Interviewer: What is the target, and where does the binder sit?

Designer: It is a RelE/ParE family toxin from a type II toxin-antitoxin system in Hyphomicrobiales. The site comprises a strand and the neighbouring helical surfaces. A model that predicts structures supplies every structure and binding outcome here; none is measured.

Interviewer: The target sequence is: MSERGWRVRLGATAEVDFANILKWTTENFGARQSRVYRDTLVHAIGELANGPDVVGSKARDEIIAGLRTLRVARRGRRGSHFLMYRAAPNSTIEIVRILHDRMDLRRHVPSVPDESTE

The starting minibinder, 67 residues long, is: MKEDNLVIIEMDSGDIFVIIKDDNGDLLIFDVDKNMNYDKKAVKSLSKEMRKIFFKQLKKYKEEKKQ

Computed backbone of the complex, before any changes:
Amino acid sequence: MSERGWRVRLGATAEVDFANILKWTTENFGARQSRVYRDTLVHAIGELANGPDVVGSKARDEIIAGLRTLRVARRGRRGSHFLMYRAAPNSTIEIVRILHDRMDLRRHVPSVPDESTE
Amino acid sequence: MKEDNLVIIEMDSGDIFVIIKDDNGDLLIFDVDKNMNYDKKAVKSLSKEMRKIFFKQLKKYKEEKKQ
């Protein structure tokens, strides 16, 4: 079976989110736990290579048309974050934020990014 | 895992993750910075076949980015 994968990209803000989550985890739980959680985040992000409609994802069109979220806790892995992402041109998934599950999604959506910004 | 099924996650900084699926179905994750530096010990621990896949994918990605 042959499938074309989607390209997966962390946007600038999501990359900062990623770094901050791991910094906090290191400070509170140590380097070993931070590596485990890094792998958990990366596994969830990597599943988006299968496309935007990953099992368990949710459409969030009420916030921004085309926006979707996916819980990081998957396949037996634990986590307290969501990926906030959209499909972009050329079969690309762009992750716009990585947010804690207790955050109000509407208050943490960045400016609508596109390939022409900056 | 076929070479075509390997996953690269791109970051805005230019850093990437290279994800390779092992025989148990687990994803092995490798950090590669924007200058193409990687953890040589981690890559060296891969089987000969998986090391070939890693370097082929990295070369392919680097060529793609030259455009």
């Amino acid at each position: 079976m042959s499938e074309r994968g989607w390209r997966v990209r962390l946007g600038a803000t999501a990359e900062v989110d990623f770094a901050n989550i791991l910094k906090w985890t290191t400070e509170n739980f140590g380097a070993r736990q931070s590596r485990v959680y890094r792998d958990t985040l990366v596994h969830a992000i990597g599943e988006l290579a299968n496309g935007p409609d990953v099992v368990g994802s949710k459409a969030r069109d009420e916030i921004i048309a085309g926006l979707r979220t996916l819980r990081v806790a998957r396949r037996g892995r634990r986590g307290s974050h969501f990926l906030m992402y959209r499909a972009a041109p050329n079969s690309t998934i762009e992750i716009v934020r990585i947010l804690h599950d207790r955050m109000d999604l509407r208050r943490h959506v960045p400016s609508v990014p596109d390939e022409s910004t900056e | 895992m076929k070479e075509d099924n390997l996953v690269i996650i791109e970051m805005d900084s230019g850093d990437i993750f290279v994800i390779i699926k092992d025989d148990n179905g687990d994803l092995l994750i490798f950090d590669v910075d924007k200058n193409m530096n990687y953890d040589k010990k981690a890559v060296k621990s891969l089987s000969k076949e998986m090391r070939k896949i890693f370097f082929k994918q990295l070369k392919k990605y680097k060529e793609e980015k030259k455009q």

Would D12E/E64R be expected to mature its affinity?

Designer: The binder's Asp12, in a loop, forms a salt bridge with target Arg9, makes backbone hydrogen bonds to Leu10 and Glu15, and touches Ala12. Binder Glu64, in the second helix, has no steady contact. No, predicted affinity stays about flat, so the starting design stays. Glu12 keeps the salt bridge but loses the bond to target Leu10, while Arg64 sits near the similarly charged target Arg7.

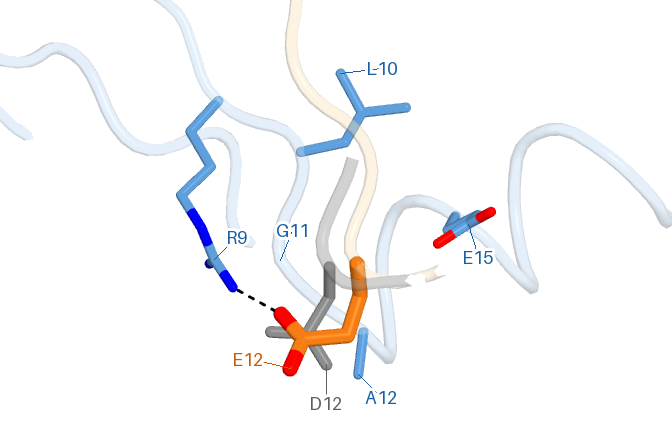
D12E beside target Arg9, Leu10 and Glu15, with the old side chain gray, the new one orange and the target's residues blue. In every panel, a dashed line is a polar contact in that particular model; the text goes by what most predictions agree on, which may be fewer bonds.

Interviewer: How does L6I compare with the best design so far?

Designer: Binder Leu6, in the first strand, has no lasting target contact. The variant probably matches the reference and is not kept. Isoleucine finds no partner either.

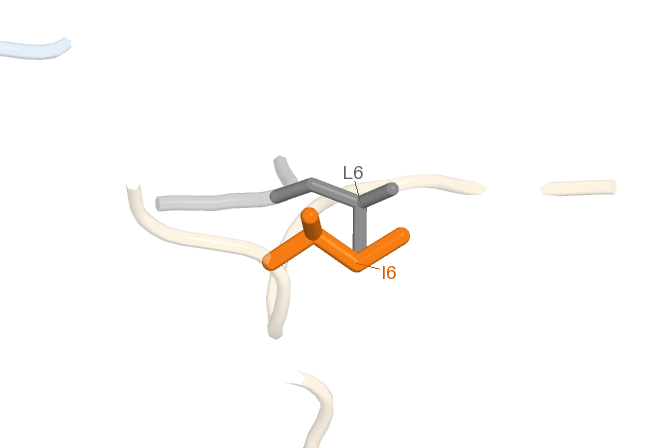
L6I, with no target residue close enough to draw.

Interviewer: Would M11Y/D12R make the binder better?

Designer: Binder Met11, in the first strand, rests against target Leu10 and Glu15, and binder Asp12 pairs with target Arg9. Probably not; it looks worse and is dropped. The variant cannot be placed reliably. Tyrosine may be too bulky, or arginine may repel target Arg9, but their effects cannot be separated.

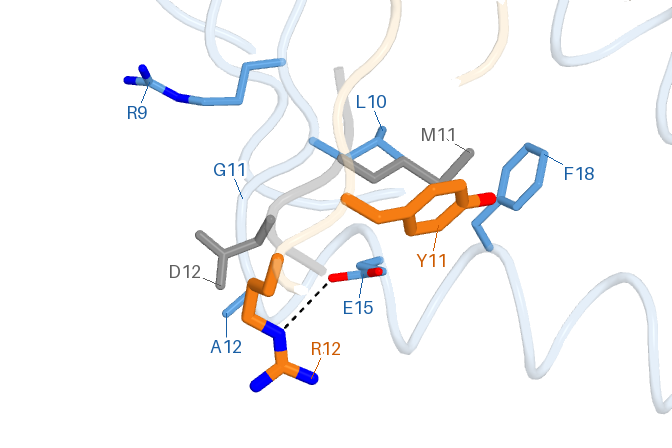
M11Y/D12R beside target Arg9, Leu10, Glu15 and Phe18.

Interviewer: Is predicted binding impaired by V7T/N37K?

Designer: Binder Val7, in the first strand, touches target Ala49, while binder Asn37, in a loop, has no steady partner. Not at all; predicted binding is enhanced, and both substitutions carry forward. Thr7 still touches target Ala49 and Lys37 gains no contact. A salt bridge appears between binder Glu64 and target Arg7, which may help, though its link to either substitution is unclear.

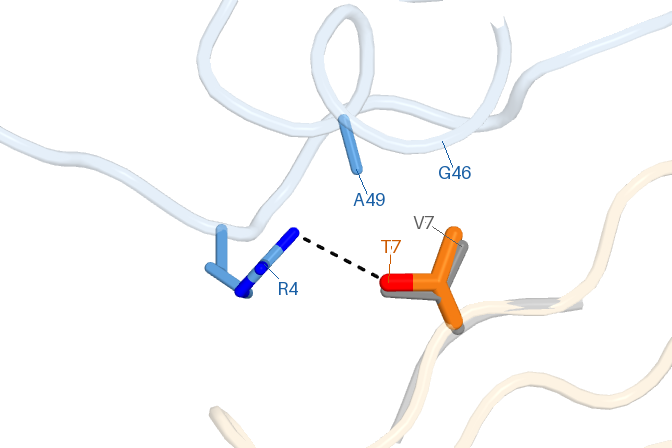
V7T beside target Arg4, Gly46 and Ala49.

Interviewer: Is L27Q beneficial, detrimental or neutral?

Designer: Binder Leu27, in the third strand, lies against target His43. The prediction is beneficial, by a large margin, and this becomes the best design so far. Gln27 keeps that contact and adds a hydrogen bond to the histidine, which binder Ile29 now also touches. A side chain with a polar tip probably suits this polar ring better than a purely hydrophobic one.

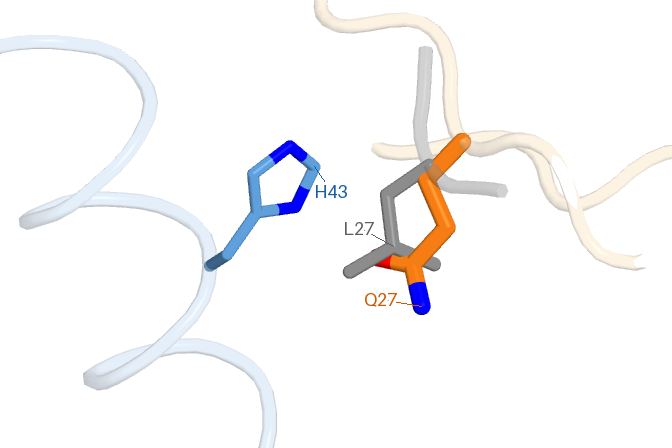
L27Q beside target His43.

Interviewer: Is the D15S/Q27R variant expected to be a stronger or weaker binder?

Designer: Binder Asp15, in the second strand, has no steady contact at this stage, and Gln27 hydrogen-bonds to target His43. It is predicted to be stronger, and both substitutions are kept. Ser15 has no partner. Arg27 lies against target His43 without the hydrogen bond, close to the positive charge of target Arg75. These contacts do not explain the gain, and neither substitution can take sole credit.

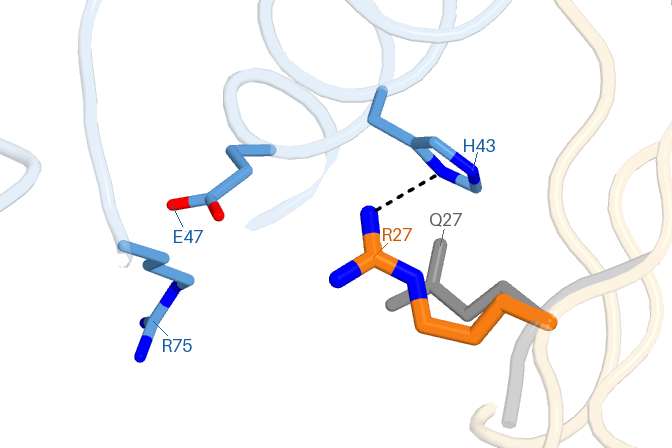
Q27R beside target His43, Glu47 and Arg75.

Interviewer: Would M1Q be predicted to mature affinity?

Designer: Met1, at the binder's amino terminus, makes no regular contact with the target. No, computed affinity stays level, and methionine remains. Glutamine does not engage the target either.

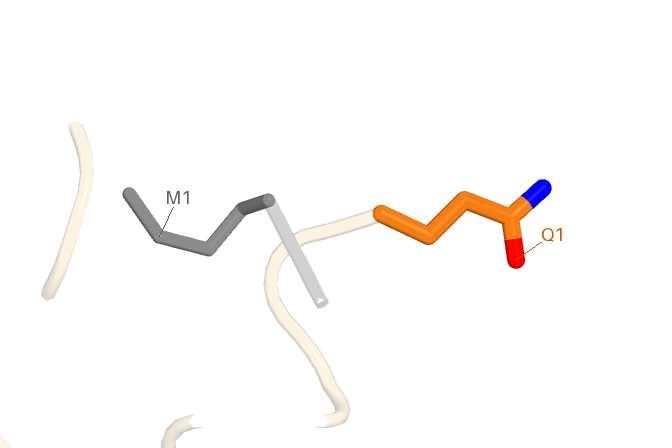
M1Q, with no target residue near enough to show.

Interviewer: How does K65L measure up against the best design so far?

Designer: Binder Lys65, in the second helix, currently has no steady partner. The variant probably performs on a par and is set aside. Leucine also lacks a contact, which likely explains why removing the charge matters little.

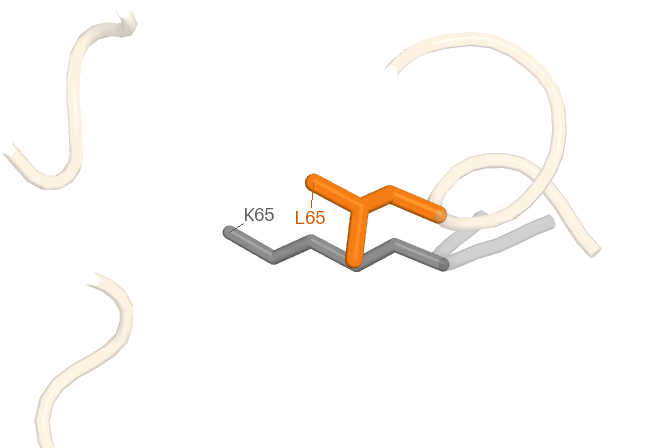
K65L, with no target residue within drawing range.

Interviewer: Would D12L/E64S improve the binder?

Designer: Binder Asp12 pairs with target Arg9 and contacts Leu10, Gly11, Ala12 and Glu15, while binder Glu64 pairs with target Arg7. Probably not; it looks worse and is dropped. Both salt bridges vanish, as does the backbone bond from Leu12's position to target Leu10. Binder Met11 loses target Phe18, although binder Thr7 settles against target Ala49. Losing partners for both arginines is a plausible cause, with each substitution's share unknown.

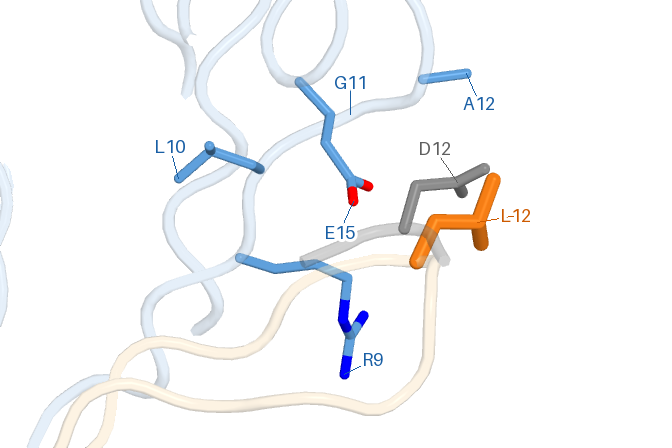
D12L beside target Arg9, Leu10, Ala12 and Glu15.

Interviewer: Does I9N impair modelled binding?

Designer: Binder Ile9, in the first strand, nestles against Val42, Ile45 and Gly46 on a target helix. Yes, predicted binding is severely impaired, so isoleucine stays. No reliable bound arrangement emerges. Asparagine probably fits this nonpolar patch poorly, since burying an amide without hydrogen-bond partners is costly.

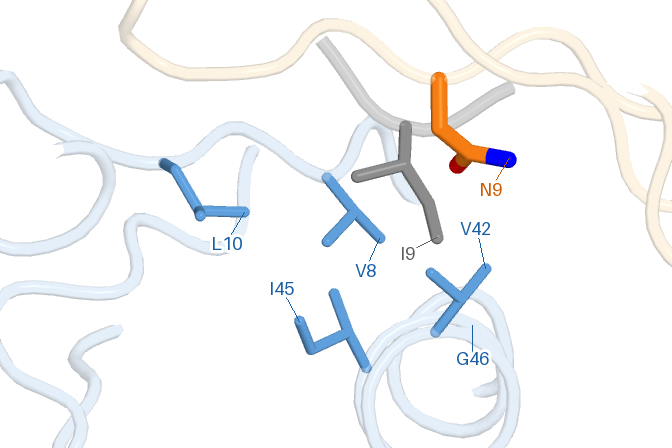
I9N, laid onto the earlier design's pose, beside target Val42, Ile45 and Gly46.

Interviewer: Which label fits T7V: beneficial, detrimental or neutral?

Designer: Binder Thr7 now only grazes target Gly46 and Ala49. Neutral, by prediction, so threonine stays. The restored valine rests against target Ala49. The two side chains have similar shapes, and this reversal suggests that the hydroxyl matters little in the present design.

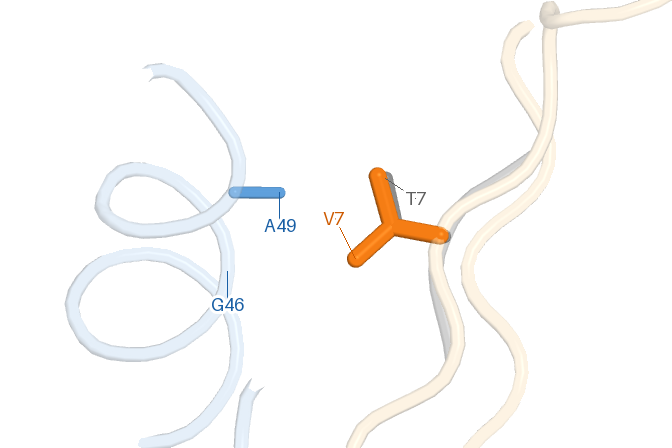
T7V beside target Gly46 and Ala49.

Interviewer: Is D12E/R27I predicted to be a stronger or weaker binder than the best design so far?

Designer: Binder Asp12 holds target Arg9 and the residues just after it, and binder Arg27 lies against target His43. The variant is predicted to bind far more weakly and is dropped. Glu12 lacks the salt bridge this time, while Ile27 still touches target His43. Binder Ile29 trades target His43 for Arg38, and binder Ile9 and Met11 lose target Val42 and Phe18, respectively. The earlier tolerance of D12E and the gain from replacing leucine cast suspicion on Ile27, but this design does not isolate it.

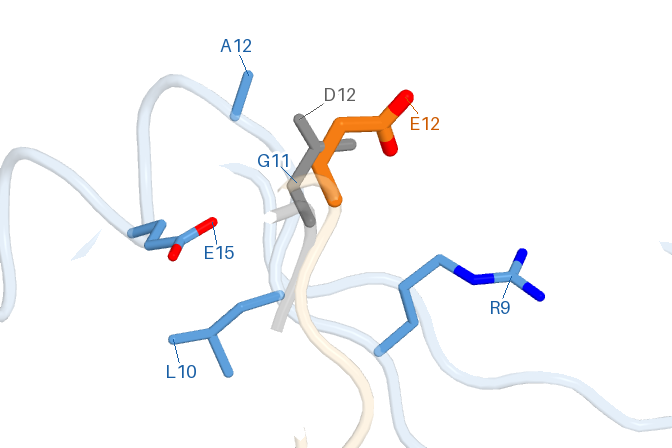
D12E beside target Arg9, Leu10, Ala12 and Glu15.

Interviewer: Would D12N be expected to mature affinity?

Designer: It removes the charge from binder Asp12, which pairs with target Arg9 but also lies near the negative target Glu15. No, modelled affinity is roughly flat, and aspartate remains. Asn12 hydrogen-bonds to target Arg9 and preserves the backbone bonds and packing. Shape and hydrogen bonding therefore seem to matter more here than charge.

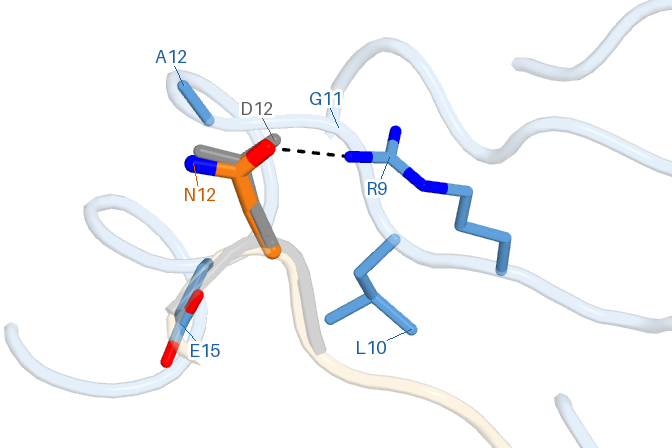
D12N beside target Arg9, Leu10, Gly11 and Glu15.

Interviewer: How would you rate I16L against the best design so far?

Designer: Binder Ile16, in the second strand, has no persistent target contact. The variant probably matches the reference and is not adopted. Leucine is similarly hydrophobic and likewise stays out of the interface.

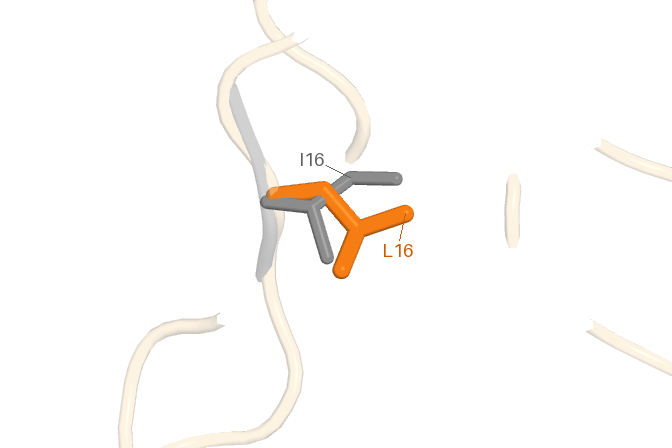
I16L, with no target residue close enough to appear.

Interviewer: Would E10G/D31H make a better binder?

Designer: Binder Glu10, in the first strand, forms a salt bridge with target Arg7, leans on Arg9 and pairs its backbone with Val8 and Leu10. Binder Asp31, in the third strand, forms a salt bridge with target Arg38. Probably not; it looks worse, so both acids stay. Gly10 retains only the backbone bonds, and His31 just brushes target Arg38. The lost salt bridges may be responsible, and glycine may also loosen the strand, but neither substitution is tested alone.

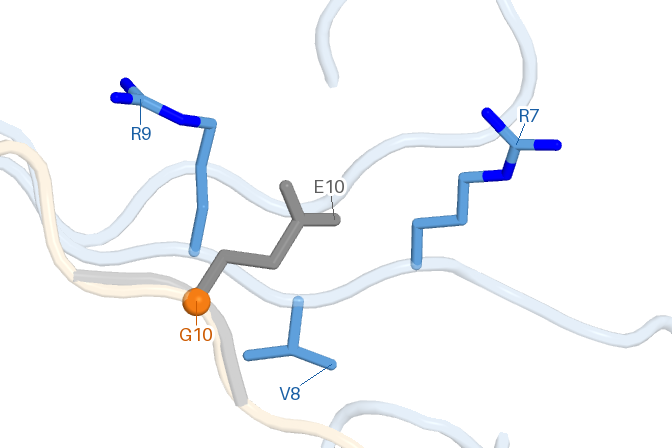
E10G beside target Arg7, Val8 and Arg9.

Interviewer: Is computed binding impaired by I9L?

Designer: Binder Ile9 sits against target Val42, Ile45 and Gly46. Yes, predicted binding is greatly impaired, and the substitution is dropped. Leu9 keeps target Ile45 but exchanges Val42 and Gly46 for Val8 and Arg9. Binder Met11 also loses target Phe18, and binder Asp12 loses target Gly11. Leucine has the same volume but branches farther from the backbone, so this patch seems to need a particular shape as well as hydrophobicity.

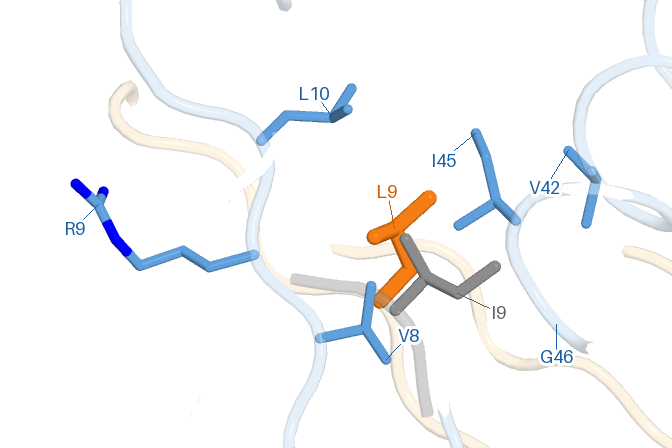
I9L beside target Val8, Arg9, Val42, Ile45 and Gly46.

Interviewer: Would you call Y61W beneficial, detrimental or neutral?

Designer: Binder Tyr61, in the second helix, has no steady target contact. Detrimental, according to the prediction, so tyrosine stays. Trp61 makes only glancing contact with target Arg7, which does not explain the loss. The larger ring might disturb the binder's own packing.

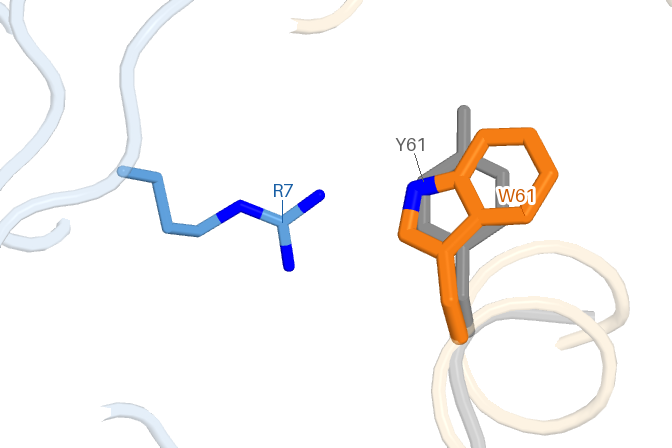
Y61W beside target Arg7.

Interviewer: Which design is best overall?

Designer: The one carrying V7T/D15S/L27R/N37K. It is predicted to bind far better than the starting design, with a confidently modelled interface. Its sequence is: MKEDNLTIIEMDSGSIFVIIKDDNGDRLIFDVDKNMKYDKKAVKSLSKEMRKIFFKQLKKYKEEKKQ

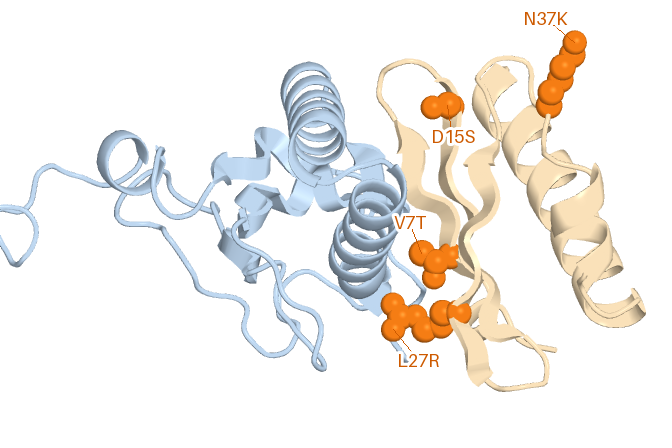
The whole final complex, with the target pale blue, the binder pale orange and the side chains that differ from the start as orange spheres.

Interviewer: What does this target want from a binder?

Designer: The predictions favor a binder strand that pairs with the backbone of target Val8 and Leu10, next to a hydrophobic face. Binder Ile9 is central, fitting target Val42, Ile45 and Gly46. Binder Met11, Phe17, Ile19 and Ile29 extend that face across target Leu10, Phe18, Val42 and His43.

Around it, they favor polar partners for the target's arginines: binder Glu10 and Glu64 for Arg7, binder Asp31 for Arg38, and aspartate or asparagine at binder position 12 for Arg9. At binder position 27, facing target His43, they favor a long side chain with a polar end. Glutamine helps on its own, and arginine does well alongside D15S.

They disfavor asparagine or even leucine at binder position 9, tryptophan at 61 and, less certainly, branched hydrophobic residues at 27. M11Y/D12R and the paired substitutions that strip the target's arginines of their partners are also predicted to weaken binding.